Target, the EIIB component of a PTS system: MKKILLCCAAGMSTSMVVQRMEKAAKEKNIAVEIDAVGLEEFSEQISGCDCCLLGPQIKYKLADFAPLAGKLNKPIAVINMMDYGMMNGEKILAEAISMIENARIAQ

Starting antibody Fv, numbered sequentially along each chain: VH: QVQLVQSGAEVKKPGASVKVSCKAFGYTFTESFMHWVRQAPGQGLEWVGWILLYEGSTRYAQKFQGRVTMTRDTSISTAYMELSRLRSDDTAVYYCARRDVLGGFKLDSWGQGTMVTVSS VL: DIQMTQSPSSVSASVGDRVTIACQASQYIDDFLNWYQQRPGKAPQLLIYKASNLQSGVPSRFSGSGSGTDFTLTINSLQPEDFATYYCQQNDNGVFTFGGGTKLEIK

All structures and binding effects described here were predicted by a model, and none was measured in an experiment.

Under heavy-chain Y to F at position 54 and R to N at position 99, predicted affinity moved sharply downward from that of the starting design. Y54 had hydrogen-bonded to target K59 and rested on target M81, while R99 had hydrogen-bonded to the target's G85 backbone. Phenylalanine lacks the hydroxyl, and asparagine may have been too short to reach G85, but the variant could not be placed reliably enough to check either explanation.

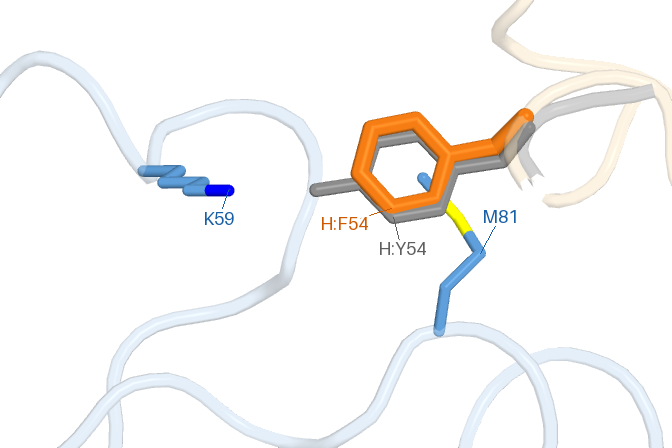
Heavy-chain Y to F at position 54, laid onto the earlier pose, with the old side chain gray, the new one orange and target K59 and M81 blue. The close-ups each come from a single predicted structure, whose polar contacts are dashed; the text counts only contacts that most of the models share.

Heavy-chain L to F at both positions 52 and 102 likely favored complex formation, and this variant became the working design. F52 kept the leucine's contacts with target M81 and M82. F102 gave up backbone-to-backbone hydrogen bonds to target M12 and S13, kept another bond to S13, and extended its packing from Q57 and Y84 to P56 and M81. Among other shifts, light-chain K50 gained a hydrogen bond to target Q19 and heavy-chain Y54 lost its bond to target K59. The broader rings plausibly covered this largely nonpolar surface better.

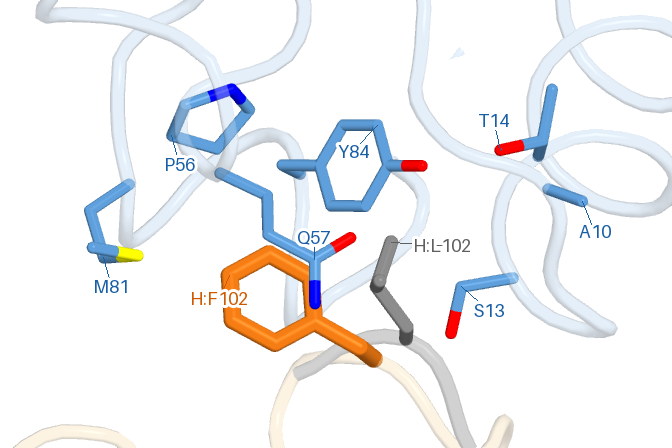
Heavy-chain L to F at position 102, with target S13, P56, Q57, M81 and Y84.

Predicted binding with heavy-chain T to N at position 28 and F to L at position 52 worsened. Position 28 made no lasting contact in either form. L52 touched target M82 but lost M81, which heavy-chain V101 picked up. The missing ring was the likelier cause, although the edits were not separated.

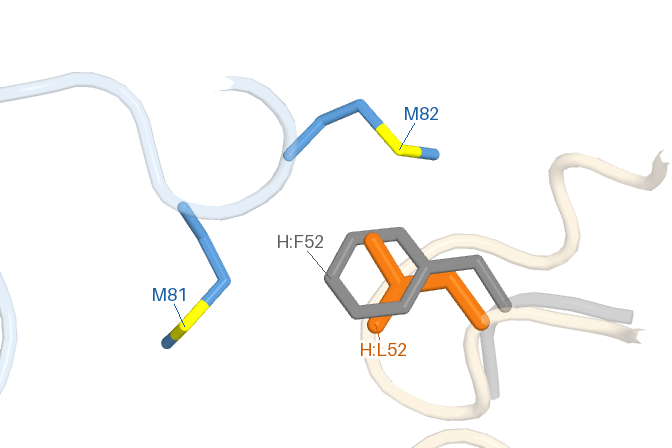
Heavy-chain F to L at position 52, with target M81 and M82.

Under heavy-chain F to R at position 52 alone, modelled affinity fell steeply. F52 had lain against target M81 and M82, and with arginine no dependable binding arrangement emerged. Two methionines offer a charged group little compensation for shedding water, which probably explained the loss.

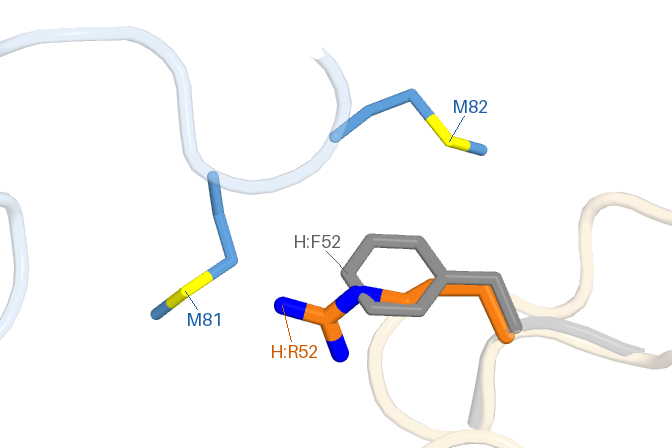
Heavy-chain F to R at position 52, laid onto the earlier pose beside target M81 and M82.

Heavy-chain F to R at position 33 and Y to R at position 54 likely disfavored complex formation strongly. F33 had covered target M82, G85 and M86, and Y54 had touched target M81. The new contacts could not be established, but a charge in place of F33 seemed especially ill suited to that methionine-rich patch.

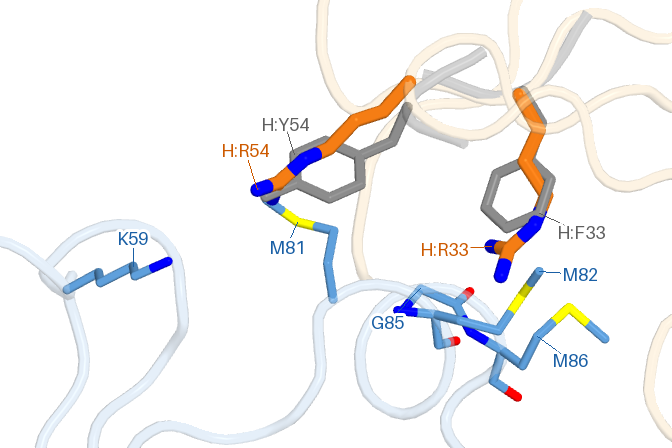
Heavy-chain F to R at position 33 and Y to R at position 54, laid onto the earlier pose near target K59, M81, M82, G85 and M86.

Computed binding with heavy-chain F to N at position 33 and light-chain G to W at position 94 worsened greatly. The complex had no well-defined geometry. Asparagine removed the ring from the target's methionine patch, while tryptophan added bulk where G94 had only grazed target M86. Lost packing, crowding or both could have been responsible.

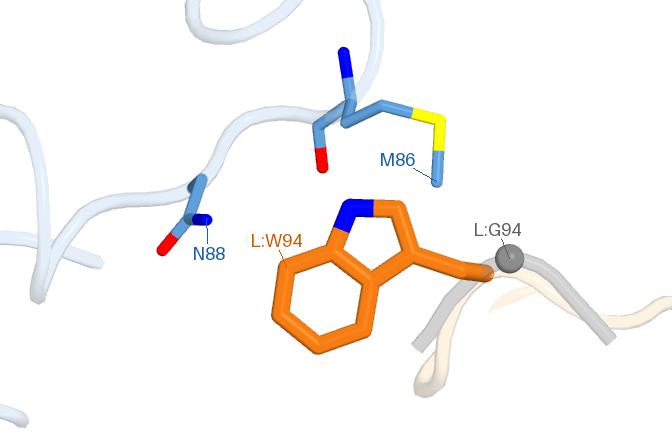
Light-chain G to W at position 94, laid onto the earlier pose near target M86 and N88.

Under heavy-chain F to Y at position 33 and G to F at position 104, expected affinity moved far downward. G104 had hydrogen-bonded through its backbone to target S13, and a large side chain might have distorted that loop. Tyrosine also brought a hydroxyl to a position facing nonpolar target side chains. The variant's placement was too uncertain to distinguish these effects.

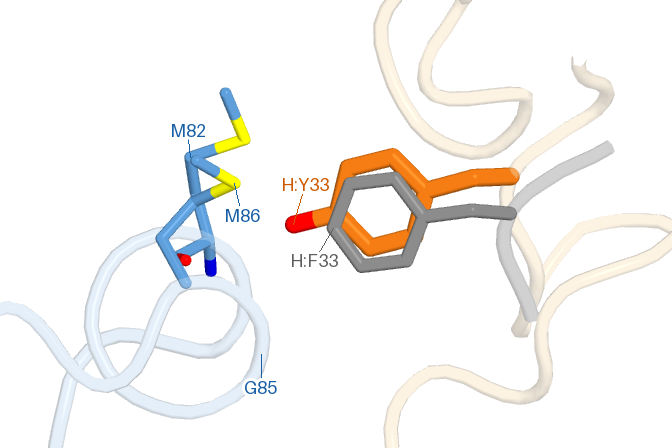
Heavy-chain F to Y at position 33, with target M82, G85 and M86.

Heavy-chain D to N at position 100 and F to L at position 102 likely disfavored complex formation. Position 100 went from no stable contact to brushing target Q57. L102 recovered its backbone bonds to target M12 and S13 but let go of P56 and M81, and light-chain K50 lost its bond to target Q19. This suggested that the ring's coverage was worth more than the extra backbone bonds.

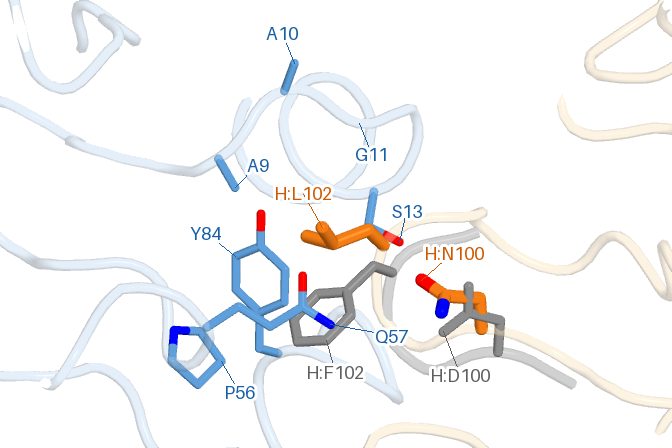
Heavy-chain F to L at position 102 and D to N at position 100, with target S13, P56, Q57 and Y84.

Predicted binding with heavy-chain R to Q at position 99 improved greatly, and the edit entered the working design. Both residues hydrogen-bonded to the target's G85 backbone. Elsewhere, light-chain Y28 and N91 gained backbone hydrogen bonds to target K23 and R20, respectively. Heavy-chain V101 replaced F102 against target M81, and heavy-chain G103 lost its bond to target S13. Glutamine may have supplied the G85 bond without the cost of burying a charge, while letting the light chain settle closer.

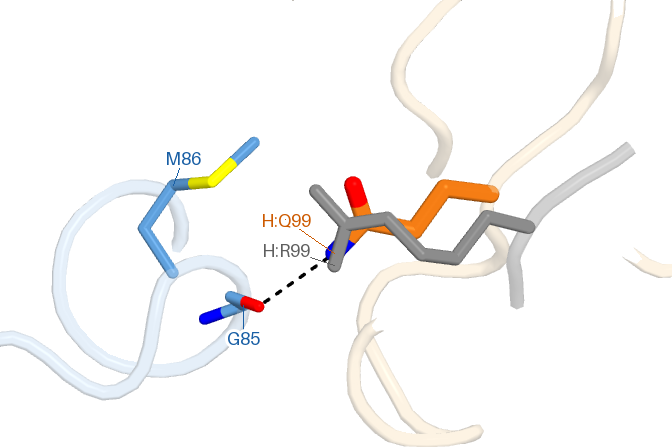
Heavy-chain R to Q at position 99, with target G85 and M86.

Under heavy-chain F to A at position 33 and F to Y at position 102, computed affinity dropped a long way. Neither new residue held a consistent contact, whereas F33 had covered target M82, G85 and M86, and F102 had engaged target S13, P56, Q57 and Y84. Alanine removed a whole ring and was the stronger suspect, though this pair alone could not show that.

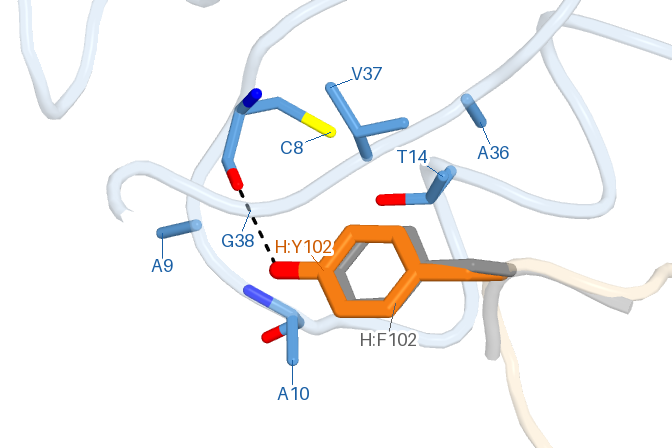
Heavy-chain F to Y at position 102, with the old binder laid onto the new pose near target C8, A9, A10, T14 and V37.

Heavy-chain F to L at position 105 and light-chain N to E at position 91 likely favored complex formation, and both were carried forward. L105 kept target M87 and exchanged M16 for M86. N91 had hydrogen-bonded to target R20 and the M86 backbone, whereas E91 formed a salt bridge with R20. Charge pairing and the leucine's fit may together have outweighed the lost hydrogen bonds, which included those from heavy-chain G104 to target S13 and light-chain Y28 to target K23.

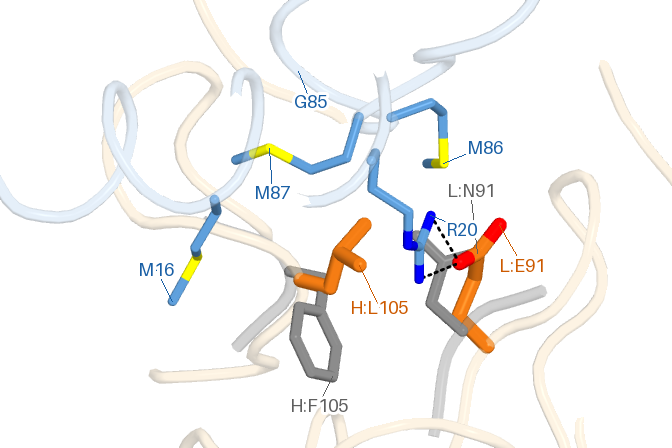
Heavy-chain F to L at position 105 and light-chain N to E at position 91, with target M16, R20, M86 and M87.

Modelled binding with heavy-chain F to Y at position 102 and light-chain N to F at position 53 held about level, and neither edit was kept. Y102 reproduced the contacts with target S13, P56, Q57 and Y84. F53 leaned on target M12, which N53 had scarcely reached, without evident net benefit. Tyrosine's apparent fit here pointed to alanine at heavy-chain position 33 as the cause of the earlier loss.

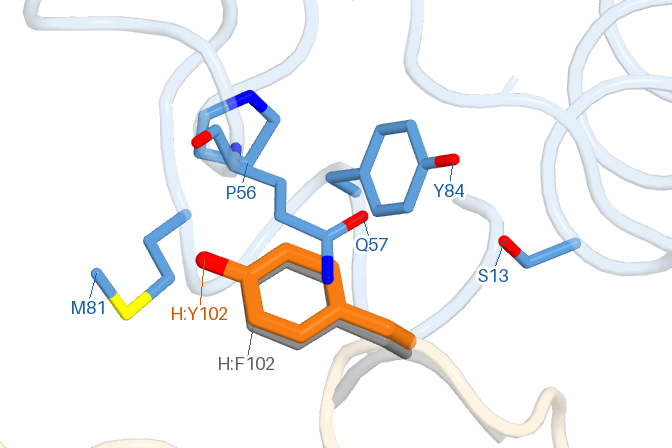
Heavy-chain F to Y at position 102, with target S13, P56, Q57, M81 and Y84.

Under heavy-chain Y to E at position 54, predicted affinity hardly moved, and the working design kept tyrosine. Glutamate lost the contact with target M81, while heavy-chain E31 gained one. The ring at position 54 therefore appeared dispensable, making asparagine at position 99 the likelier problem in the first variant.

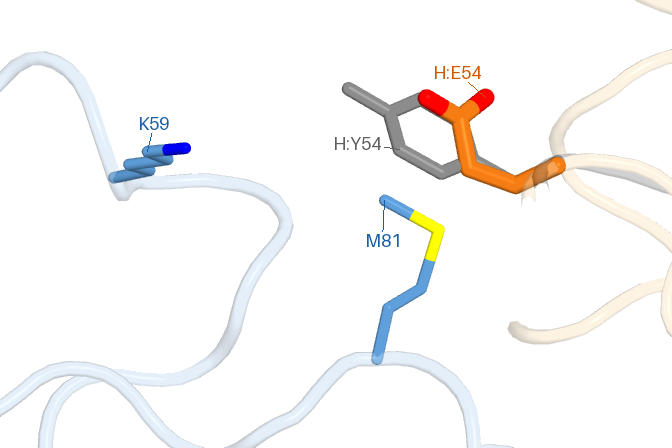
Heavy-chain Y to E at position 54, with target K59 and M81.

Heavy-chain Y to R at position 54 and light-chain E to D at position 91 likely left complex formation largely unaffected, and were not adopted. R54 still lay against target M81, and D91 preserved the salt bridge to target R20. The acid's charge seemed to matter more than its length.

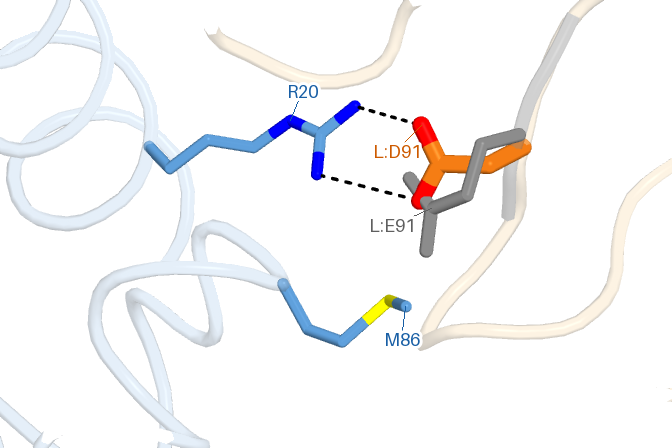
Light-chain E to D at position 91, with target R20 and M86.

Expected binding with heavy-chain F to M at position 52 and L to V at position 105 worsened. M52 still met target M81 and M82, and V105 still met target M86 and M87, so their contacts did not explain the decline. Nearby, heavy-chain Y54 lost target M81 and heavy-chain E55 gained target M82. A flexible methionine or shorter valine may have fitted less snugly.

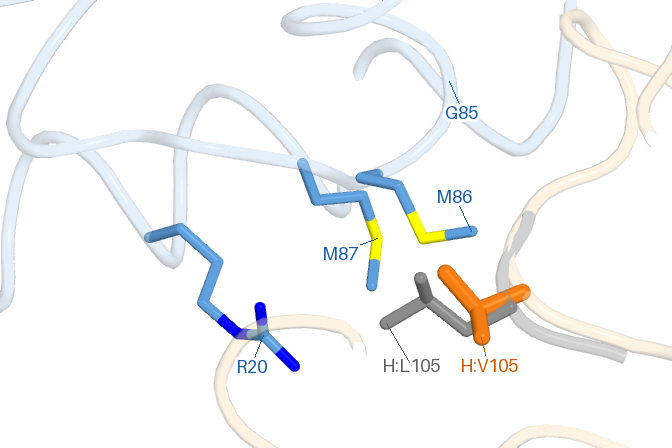
Heavy-chain L to V at position 105, with target R20, G85, M86 and M87.

Under heavy-chain F to L at both positions 52 and 102, modelled affinity moved downward. L52 retained target M81 and M82, but L102 no longer reached target P56, and heavy-chain S57 lost target M82. This agreed with the earlier preference for the pair of rings.

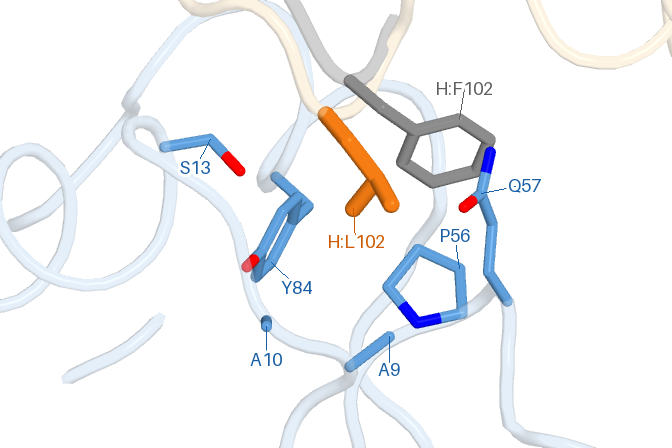
Heavy-chain F to L at position 102, with target S13, P56, Q57 and Y84.

Heavy-chain W to S at position 50 likely disfavored complex formation. Tryptophan had spanned target M82 and M86, whereas serine only skimmed M86. As the sole edit, it suggested that this patch needed the broad nonpolar face of the tryptophan.

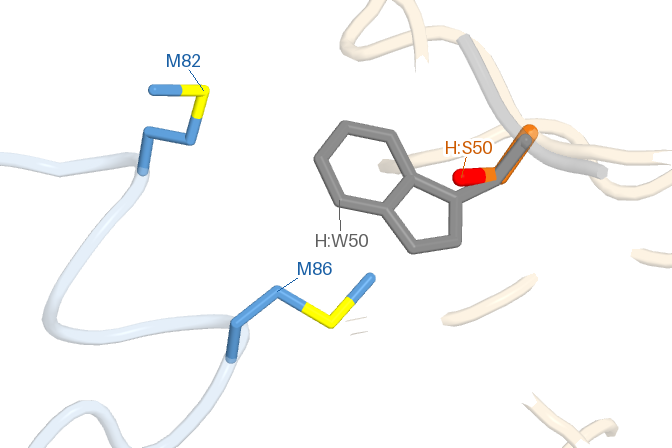
Heavy-chain W to S at position 50, with target M82 and M86.

Computed binding with heavy-chain Y to D at position 54 and K to R at position 106 held roughly steady, leaving the working design unchanged. D54 stayed in contact with target M81, and neither residue at position 106 engaged the target consistently. Position 54 again appeared tolerant of very different chemistry.

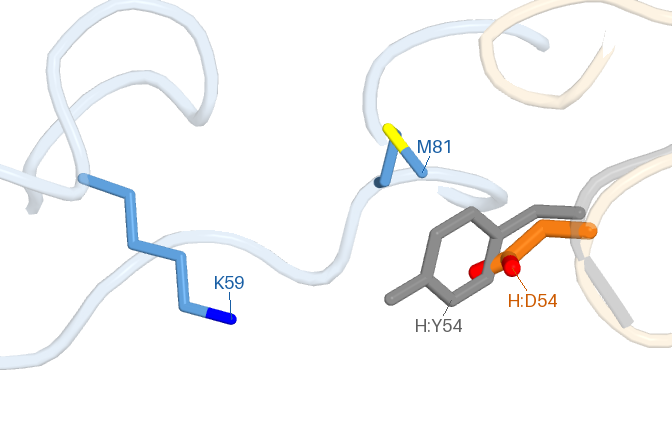
Heavy-chain Y to D at position 54, with target K59 and M81.

The best design overall carried heavy-chain F52, Q99, F102 and L105 with light-chain E91. It was predicted to bind far better than the start, with a confidently modelled interface.

Its sequence was: VH: QVQLVQSGAEVKKPGASVKVSCKAFGYTFTESFMHWVRQAPGQGLEWVGWIFLYEGSTRYAQKFQGRVTMTRDTSISTAYMELSRLRSDDTAVYYCARQDVFGGLKLDSWGQGTMVTVSS VL: DIQMTQSPSSVSASVGDRVTIACQASQYIDDFLNWYQQRPGKAPQLLIYKASNLQSGVPSRFSGSGSGTDFTLTINSLQPEDFATYYCQQEDNGVFTFGGGTKLEIK

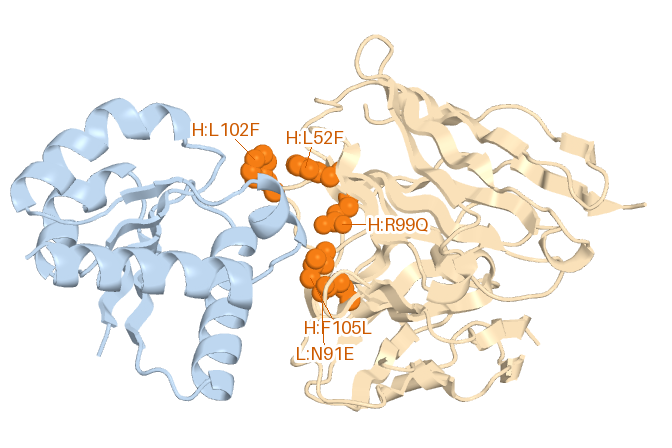
The whole final complex, with the target pale blue, the binder pale orange and side chains that differ from the start as orange spheres.

The predictions favored broad nonpolar cover for target M81, M82, M86 and M87, supplied by heavy-chain F33, W50, F52 and L105. They also favored an aromatic ring, F or apparently Y, at heavy-chain position 102, lying against target P56, Q57 and Y84 while its backbone bonded to target S13. The clearest single gain came from a neutral glutamine at heavy-chain position 99, bonded to the target's G85 backbone. An acid at light-chain position 91, E or D, suited target R20, alongside light-chain F32 and K50 on the target's M16 and Q19.

Heavy-chain position 54 accepted either charge, and more packing on target M12 brought no clear gain. The predictions argued against arginine at heavy-chain position 52 and against giving up the rings at heavy-chain positions 50, 52 and 102. Every variant that replaced heavy-chain F33, including those that also enlarged heavy-chain G104 or light-chain G94, was predicted to bind far worse. Keeping those three residues was the safer choice, although none was edited alone.